# Side-chain swaps in a minibinder against an ADP ribosyltransferase domain-containing protein

The target was an ADP ribosyltransferase domain-containing protein from Ligilactobacillus, or possibly one domain of it.

Target sequence: MLFSDFEEATVTLVTNLDNAIDKLPKYSSKSPLYRSYSNGLGFDSMKFVIDVGNKGGLSDSAFFSTSTDIYDPNDDLRVIILKSKSGAVLGKYDETEEKEVTFSKNTVFKVVKCYTERRENDKMVPIIEVTEVE

Starting binder sequence: SLKERQYRIRLPRKAVKLAKQILKNGGNKEDFINVAKLTLTLIKLNIKAGSKEAKVIKRKLIKVLKAA

The two are predicted to dock like this:
Amino acid sequence: MLFSDFEEATVTLVTNLDNAIDKLPKYSSKSPLYRSYSNGLGFDSMKFVIDVGNKGGLSDSAFFSTSTDIYDPNDDLRVIILKSKSGAVLGKYDETEEKEVTFSKNTVFKVVKCYTERRENDKMVPIIEVTEVE
Amino acid sequence: SLKERQYRIRLPRKAVKLAKQILKNGGNKEDFINVAKLTLTLIKLNIKAGSKEAKVIKRKLIKVLKAA
């Protein structure tokens, strides 16, 4: 067996999801999209900023979920997508998910501006403004 | 890696939401069926590996399937 069962199942699912996302309605508003991150076991905001700076952009090997609203005012890093071309609208359903816009795994975003925002307790939070280039 | 572990749970969670959206927005029915089956396969692997969170995701997927 050349793959683990997890690896094979993951690749197959991602491929089918990517194809399905391509068929969903696209976000067409000029309003920005927002993605919030919180520091923890799976995320280090300083490392993220450094990685983005080295690349001049960001892309994700997984599906990238965003919102039409700033849903986490206490985040540790915020990505603002100024221009969406391929983001798929996931919900007008209800609840908090009606605002979600998700991008397929190979979507590329170019950095437009990076700065910090002062929050309560003098916490400095990186803000990364990007635009979709594809 | 830590990123790979997060992907194992985040991916099926996202896939359940996408399956729901495919169905709701008049998307391709074959895509819905395929995504649901593949998502269930990945969920079952995570449950076998001991994930309690995967059991929650399974319940959400079953709810989506019942609504179809």
């Amino acid at each position: 067996m050349l793959f683990s069962d997890f690896e094979e199942a993951t690749v197959t699912l991602v491929t089918n999801l990517d194809n399905a996302i391509d068929k969903l309605p696209k976000y067409s508003s000029k309003s920005p999209l927002y993605r919030s991150y919180s520091n923890g076991l799976g995320f280090d905001s300083m490392k993220f900023v450094i990685d983005v700076g080295n690349k001049g952009g960001l892309s994700d090997s997984a599906f990238f979920s965003t919102s039409t609203d700033i849903y986490d005012p206490n985040d540790d890093l915020r990505v603002i997508i100024l221009k969406s071309k391929s983001g798929a609208v996931l919900g007008k359903y209800d609840e908090t998910e009606e605002k979600e816009v998700t991008f397929s795994k190979n979507t590329v975003f170019k950095v437009v501006k990076c700065y910090t925002e002062r929050r309560e307790n003098d916490k400095m939070v990186p803000i990364i403004e990007v635009t979709e280039v594809e | 890696s830590l990123k790979e572990r997060q992907y194992r749970i985040r991916l099926p969670r996202k896939a359940v939401k996408l399956a729901k959206q495919i169905l709701k927005n008049g998307g391709n029915k074959e895509d819905f069926i395929n995504v649901a089956k593949l998502t269930l396969t990945l969920i079952k692997l995570n449950i076998k590996a001991g994930s309690k969170e995967a059991k929650v995701i399974k319940r959400k997927l079953i709810k989506v399937l019942k609504a179809a």

All structures and outcomes described here were computed predictions, not laboratory measurements.

## 1. N28D and L38S

Given N28D and L38S, predicted binding to the target rose, and this variant replaced the starting design as the baseline. In a binder loop, N28 had only grazed target K23, whereas the negatively charged D28 formed a salt bridge with it. On binder helix 2, L38 had rested against target T12, L13 and N16. The smaller S38 still touched T12 and L13 and made a hydrogen bond to N16, as did the backbone of binder N34. Better pairing with polar target residues probably helped, although neither swap was tested alone.

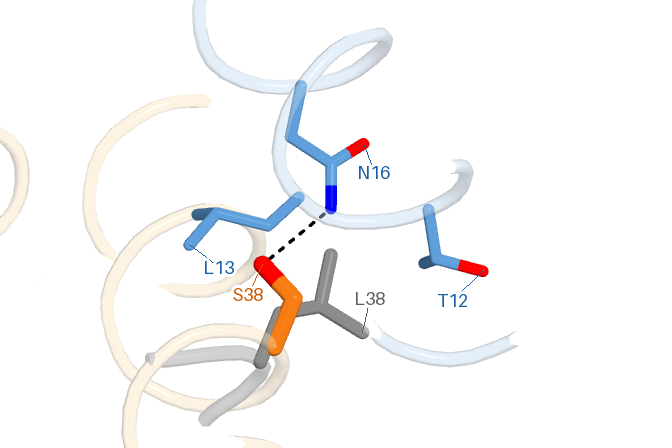
L38S beside target T12, L13 and N16, with the old side chain in gray, the new one in orange and target residues in blue. Only one of the repeated predictions is pictured each time, with dashes for its possible hydrogen bonds; some don't hold up in repeat predictions, and the text doesn't count them.

## 2. R8Y

R8Y was predicted to leave affinity about where it was, so the baseline stood. On binder helix 1, R8 had lain against target F6, and tyrosine reached both F3 and F6. An aromatic ring is a natural partner for phenylalanines, but the wider contact brought no clear advantage.

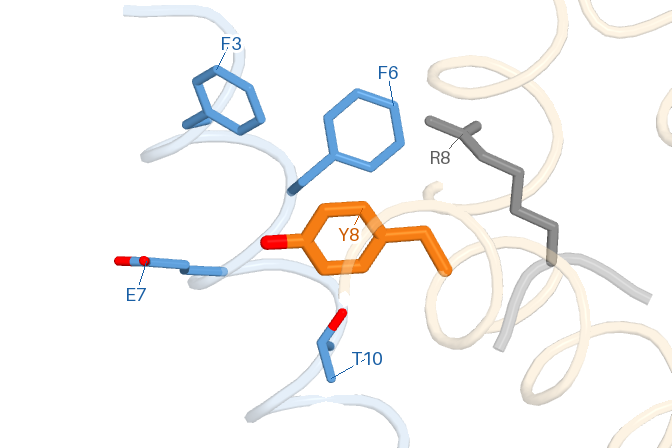
R8Y with target F3, F6, E7 and T10.

## 3. Q21R

No effect on affinity was expected from Q21R, and it was not kept. Q21, on binder helix 1, had touched target L90. The longer arginine also reached target L24 and Y93, forming hydrogen bonds to Y93 and the backbone of V89. The cost of ordering a flexible, charged side chain may have offset these additions.

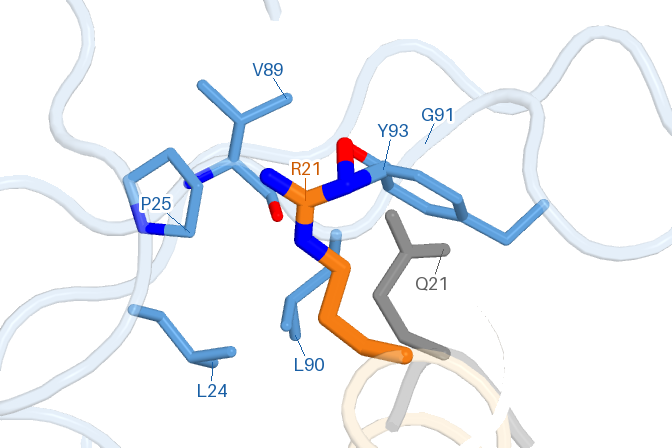
Q21R among target L24, P25, V89, L90, G91 and Y93.

## 4. P12M

With P12M, modelled binding stayed level, and the baseline was unchanged. P12, on binder helix 1, had only brushed target L13, and methionine found no lasting partner. Removing a proline often steadies a helix, but no benefit to the interface was apparent here.

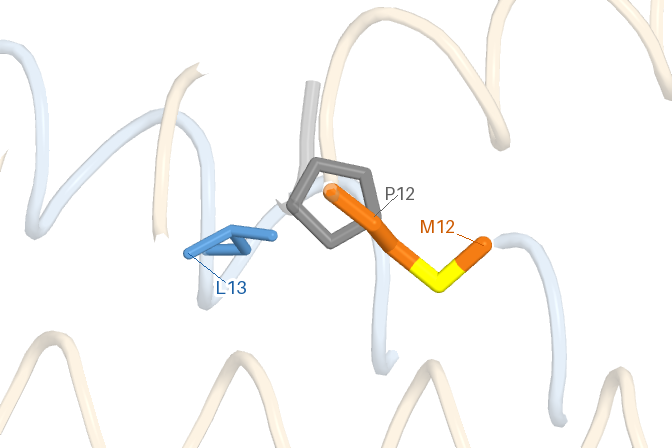
P12M near target L13.

## 5. L45M

L45M left computed affinity much as it was and was set aside. On binder helix 2, L45 had leaned on target D5. Methionine kept that contact and added target M1 and A9, while binder L42 lost its contact with A9. Part of the packing was therefore simply passed between neighbours.

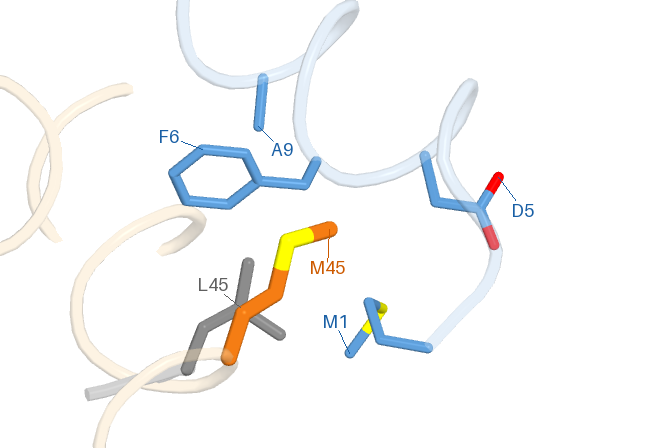
L45M with target M1, D5, F6 and A9.

## 6. I22M

The predicted effect of I22M on affinity was negligible, so isoleucine stayed. I22, on binder helix 1, had skimmed target A20 and L24, while methionine settled more firmly against A20. An alanine offers little surface to bury, which may be why the closer fit made no difference.

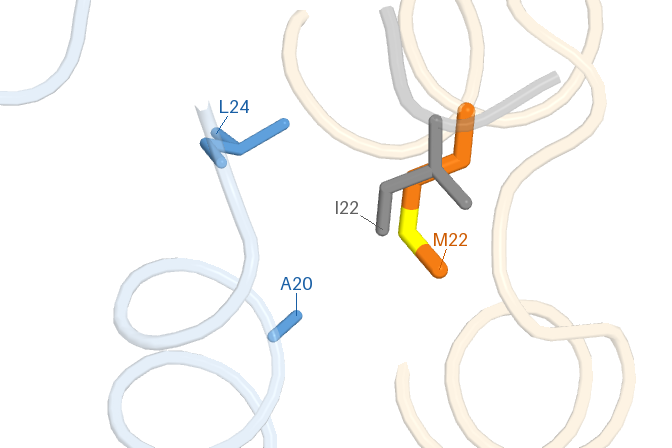
I22M beside target A20 and L24.

## 7. K14Q and L42F

Given K14Q and L42F, predicted binding held steady, and neither swap was carried forward. On binder helix 1, K14 had donated a hydrogen bond to target S65, but glutamine made only glancing contact with F63 and S65. On helix 2, phenylalanine kept the contacts of L42 with target F6 and A9 and extended to T10 and L13. Meanwhile, binder Y7 and A15 lost their packing on target T10 and L13, respectively. Gains and losses may have cancelled, or both swaps may have mattered little.

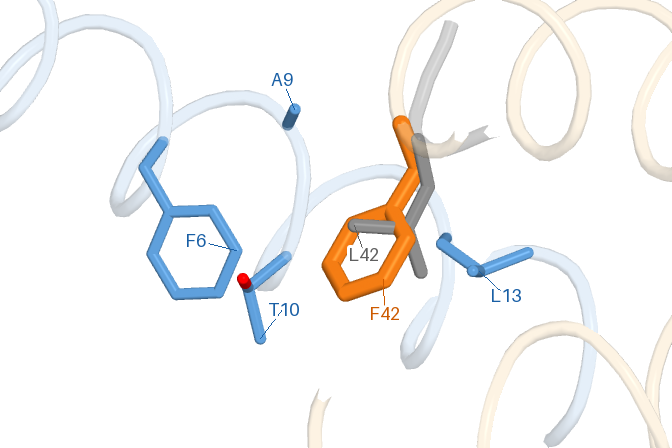
L42F with target F6, A9, T10 and L13.

## 8. K60H

K60H was predicted to leave affinity unchanged and was not adopted. Neither lysine nor histidine at this position on binder helix 3 made sustained contact with the target, which was consistent with the outcome.

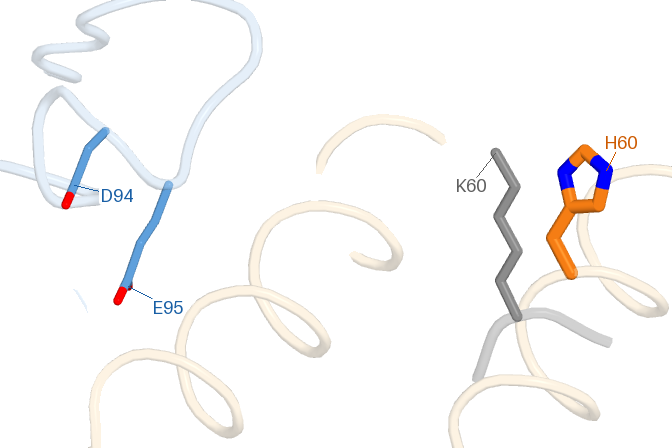
K60H shown with target D94 and E95.

## 9. Y7I and T39W

The computed effect of Y7I and T39W on affinity was strongly detrimental, and the baseline was retained. Y7, on binder helix 1, had rested on target T10, and T39, on helix 2, had lain just within reach of target L13. The variant could not be placed reliably on the target, so its contacts were unknown. A bulky tryptophan may have crowded the interface near L13, but its effect could not be separated from that of Y7I.

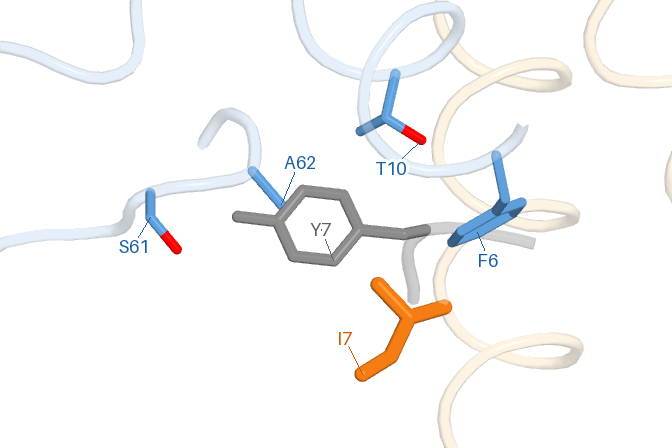
Y7I, with the variant laid onto the baseline's pose, near target F6, T10, S61 and A62.

## 10. A15D and D31I

With A15D and D31I, predicted binding dropped sharply, and both swaps were discarded. A15, on binder helix 1, had sat against target L13 and L17. D31, on helix 2, had touched target A20 and formed a salt bridge with K23. No dependable arrangement of the new complex emerged. Aspartate would bring a charge up against leucines, and isoleucine cannot form a salt bridge, so either swap or both could have been responsible.

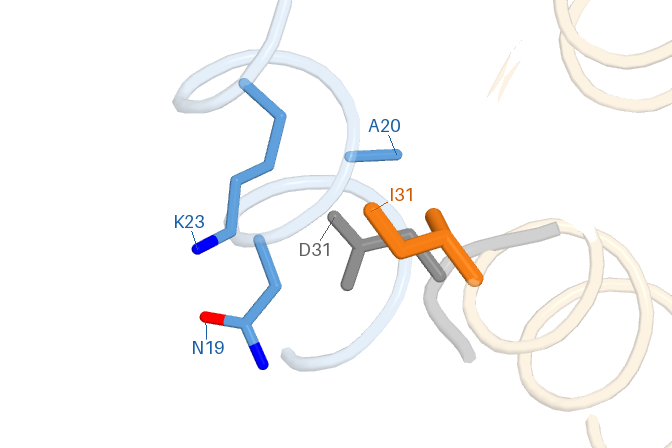
D31I with target N19, A20 and K23.

## 11. K14L

K14L improved predicted affinity and joined N28D and L38S in the baseline. This position on binder helix 1 gave up its hydrogen bond to target S65 and instead packed against target F63 and T102. Because the swap was made alone, the gain could be assigned to it. Covering the aromatic ring and the neighbouring threonine with a nonpolar side chain was apparently worth more than the polar bond.

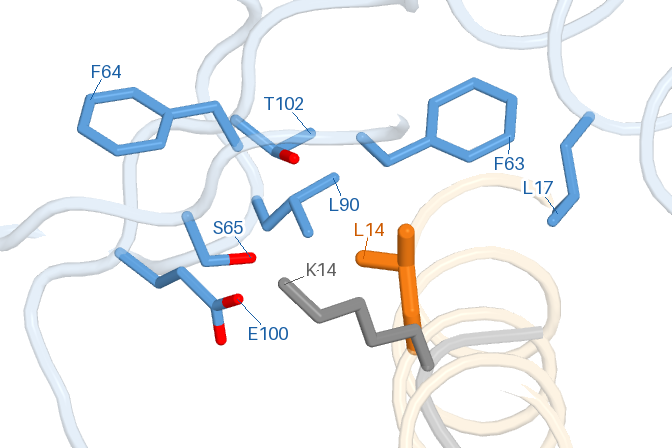
K14L among target L17, F63, S65, L90, E100 and T102.

## 12. N25T

The modelled effect of N25T on affinity was beneficial, and the swap entered the baseline. In the preceding baseline, N25 at the end of binder helix 1 had lacked a stable target contact. Threonine rested against target P25, plausibly because its methyl group suited the nonpolar proline ring. Binder L18 also gained packing on target L90, and binder Q21 on target V89, suggesting that this end of the helix was better seated.

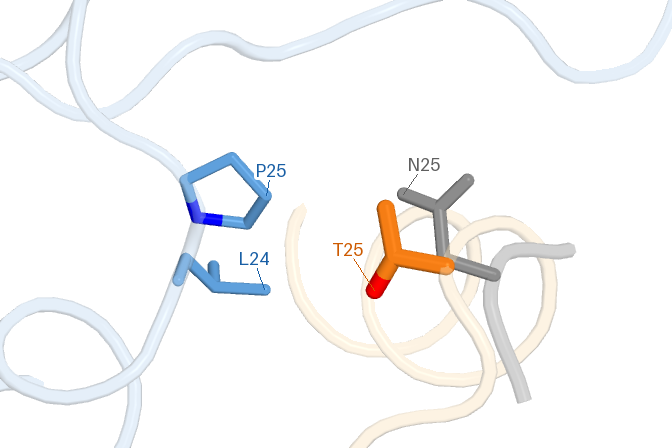
N25T beside target L24 and P25.

## 13. L14Q and N46M

Given L14Q and N46M, computed binding fell steeply, so the baseline stood. On binder helix 1, glutamine replaced the packing of L14 on target F63 and T102 with hydrogen bonds to S65 and the F63 backbone. On helix 2, both N46 and M46 merely grazed target F6. Binder R10 also came close to the similarly charged target R35.

Loss of the leucine packing was a plausible contributor, in keeping with variant 11. It did not clearly account for the size of the drop, however, since the glutamine-bearing variant 7 had matched its lysine-bearing baseline, and a cost from N46M could not be excluded.

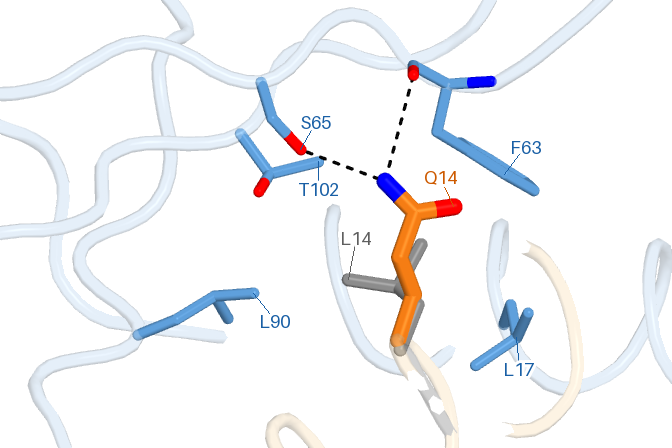
L14Q with target L17, F63, S65, L90 and T102.

## 14. R8A

R8A left predicted affinity about the same and was not kept. Shortening this side chain on binder helix 1 removed its contact with target F6, while binder Y7 regained contact with target T10. Together with R8Y, this suggested that position 8 contributed little. Binder R10 again approached target R35, so that repulsion alone was unlikely to explain the loss in variant 13.

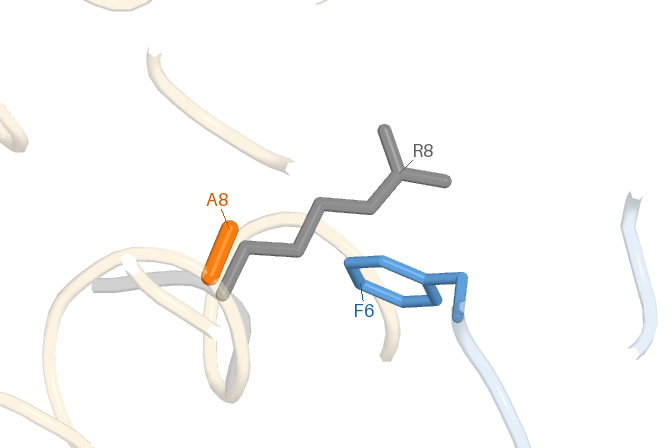
R8A near target F6.

## 15. Y7R

No appreciable effect on affinity was expected from Y7R, and tyrosine remained. In this baseline, Y7 on binder helix 1 had touched target A62, whereas arginine had no consistent partner. The ring thus seemed dispensable. This pointed toward T39W as the problem in variant 9, without proving it, because both the replacement at position 7 and the baseline differed.

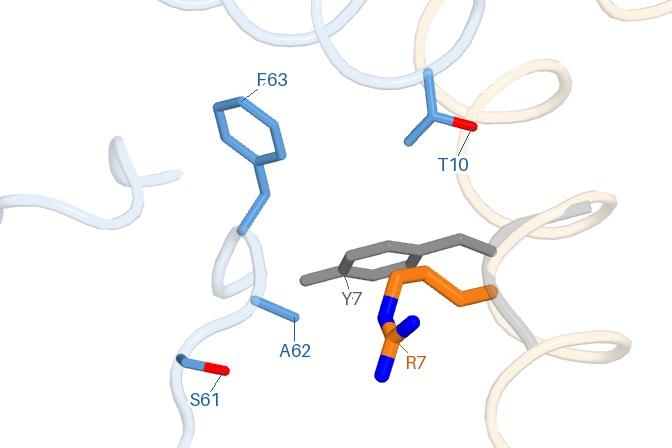
Y7R with target T10, S61, A62 and F63.

## 16. L11R and V35K

With L11R and V35K, predicted binding dropped greatly, and the pair was rejected. L11, on binder helix 1, had nestled among target L13, V14, L17 and F63. V35, on helix 2, had lain against target N16 and L17. The variant yielded no trustworthy bound structure. Both swaps put long, positively charged side chains where the baseline met a largely nonpolar surface. The cost of burying charge was a likely explanation, though the share of each swap was unknown.

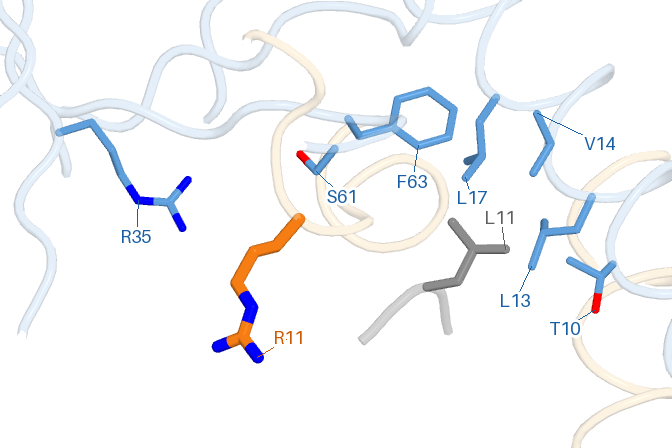
L11R, with the variant laid onto the baseline's pose, among target T10, L13, V14, L17, R35 and F63.

## 17. K20N

K20N was predicted to leave affinity essentially as it was, and the baseline was kept. K20, on binder helix 1, had made faint contact with target Y93, and asparagine lay more closely against that residue. As with Q21R, added contact with Y93 brought no evident reward.

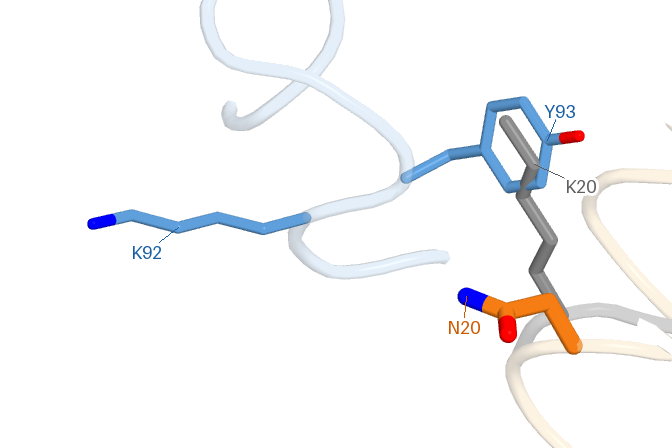
K20N beside target K92 and Y93.

## What the predictions favored

The best design was variant 12, which carried K14L, N25T, N28D and L38S. Its predicted binding was far better than that of the starting design, and its interface was modelled with confidence.

Final binder sequence: SLKERQYRIRLPRLAVKLAKQILKTGGDKEDFINVAKSTLTLIKLNIKAGSKEAKVIKRKLIKVLKAA

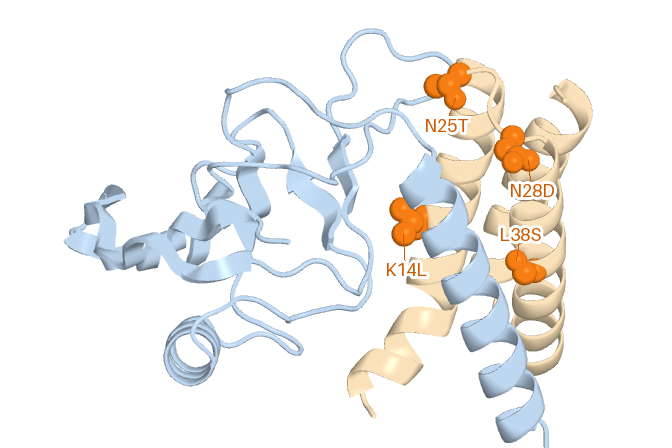
The whole final complex, with the target in pale blue, the binder in pale orange and side chains that differ from the start as orange spheres.

The predictions favored a nonpolar centre built from binder helices 1 and 2. Binder L11, A15, L18 and V35 together covered target L13, V14, L17, I21, F63 and L90. Single swaps supported extending this surface with leucine at binder position 14, against target F63 and T102, and threonine at position 25, against target P25.

Around that centre, the favored design matched polar groups to polar partners. Binder D28 and D31 paired with target K23, and binder K17 with target E100. The small S38 and the N34 backbone of the binder formed hydrogen bonds to target N16, while binder Q21 bonded to the target backbone at V89 and G91. The evidence for D28 and S38 applied to them as a pair.

The predictions argued against charges at binder positions 11, 15 and 35, loss of the acid at 31, glutamine in place of L14 and probably a bulky residue at 39, although each warning came from a double swap. The single swaps tried at positions 7, 8, 12, 20, 21, 22, 45 and 60 changed little, even when they added contacts. Overall, the predictions favored keeping the centre compact and nonpolar, with charged and hydrogen-bonding side chains placed where the target offered a partner.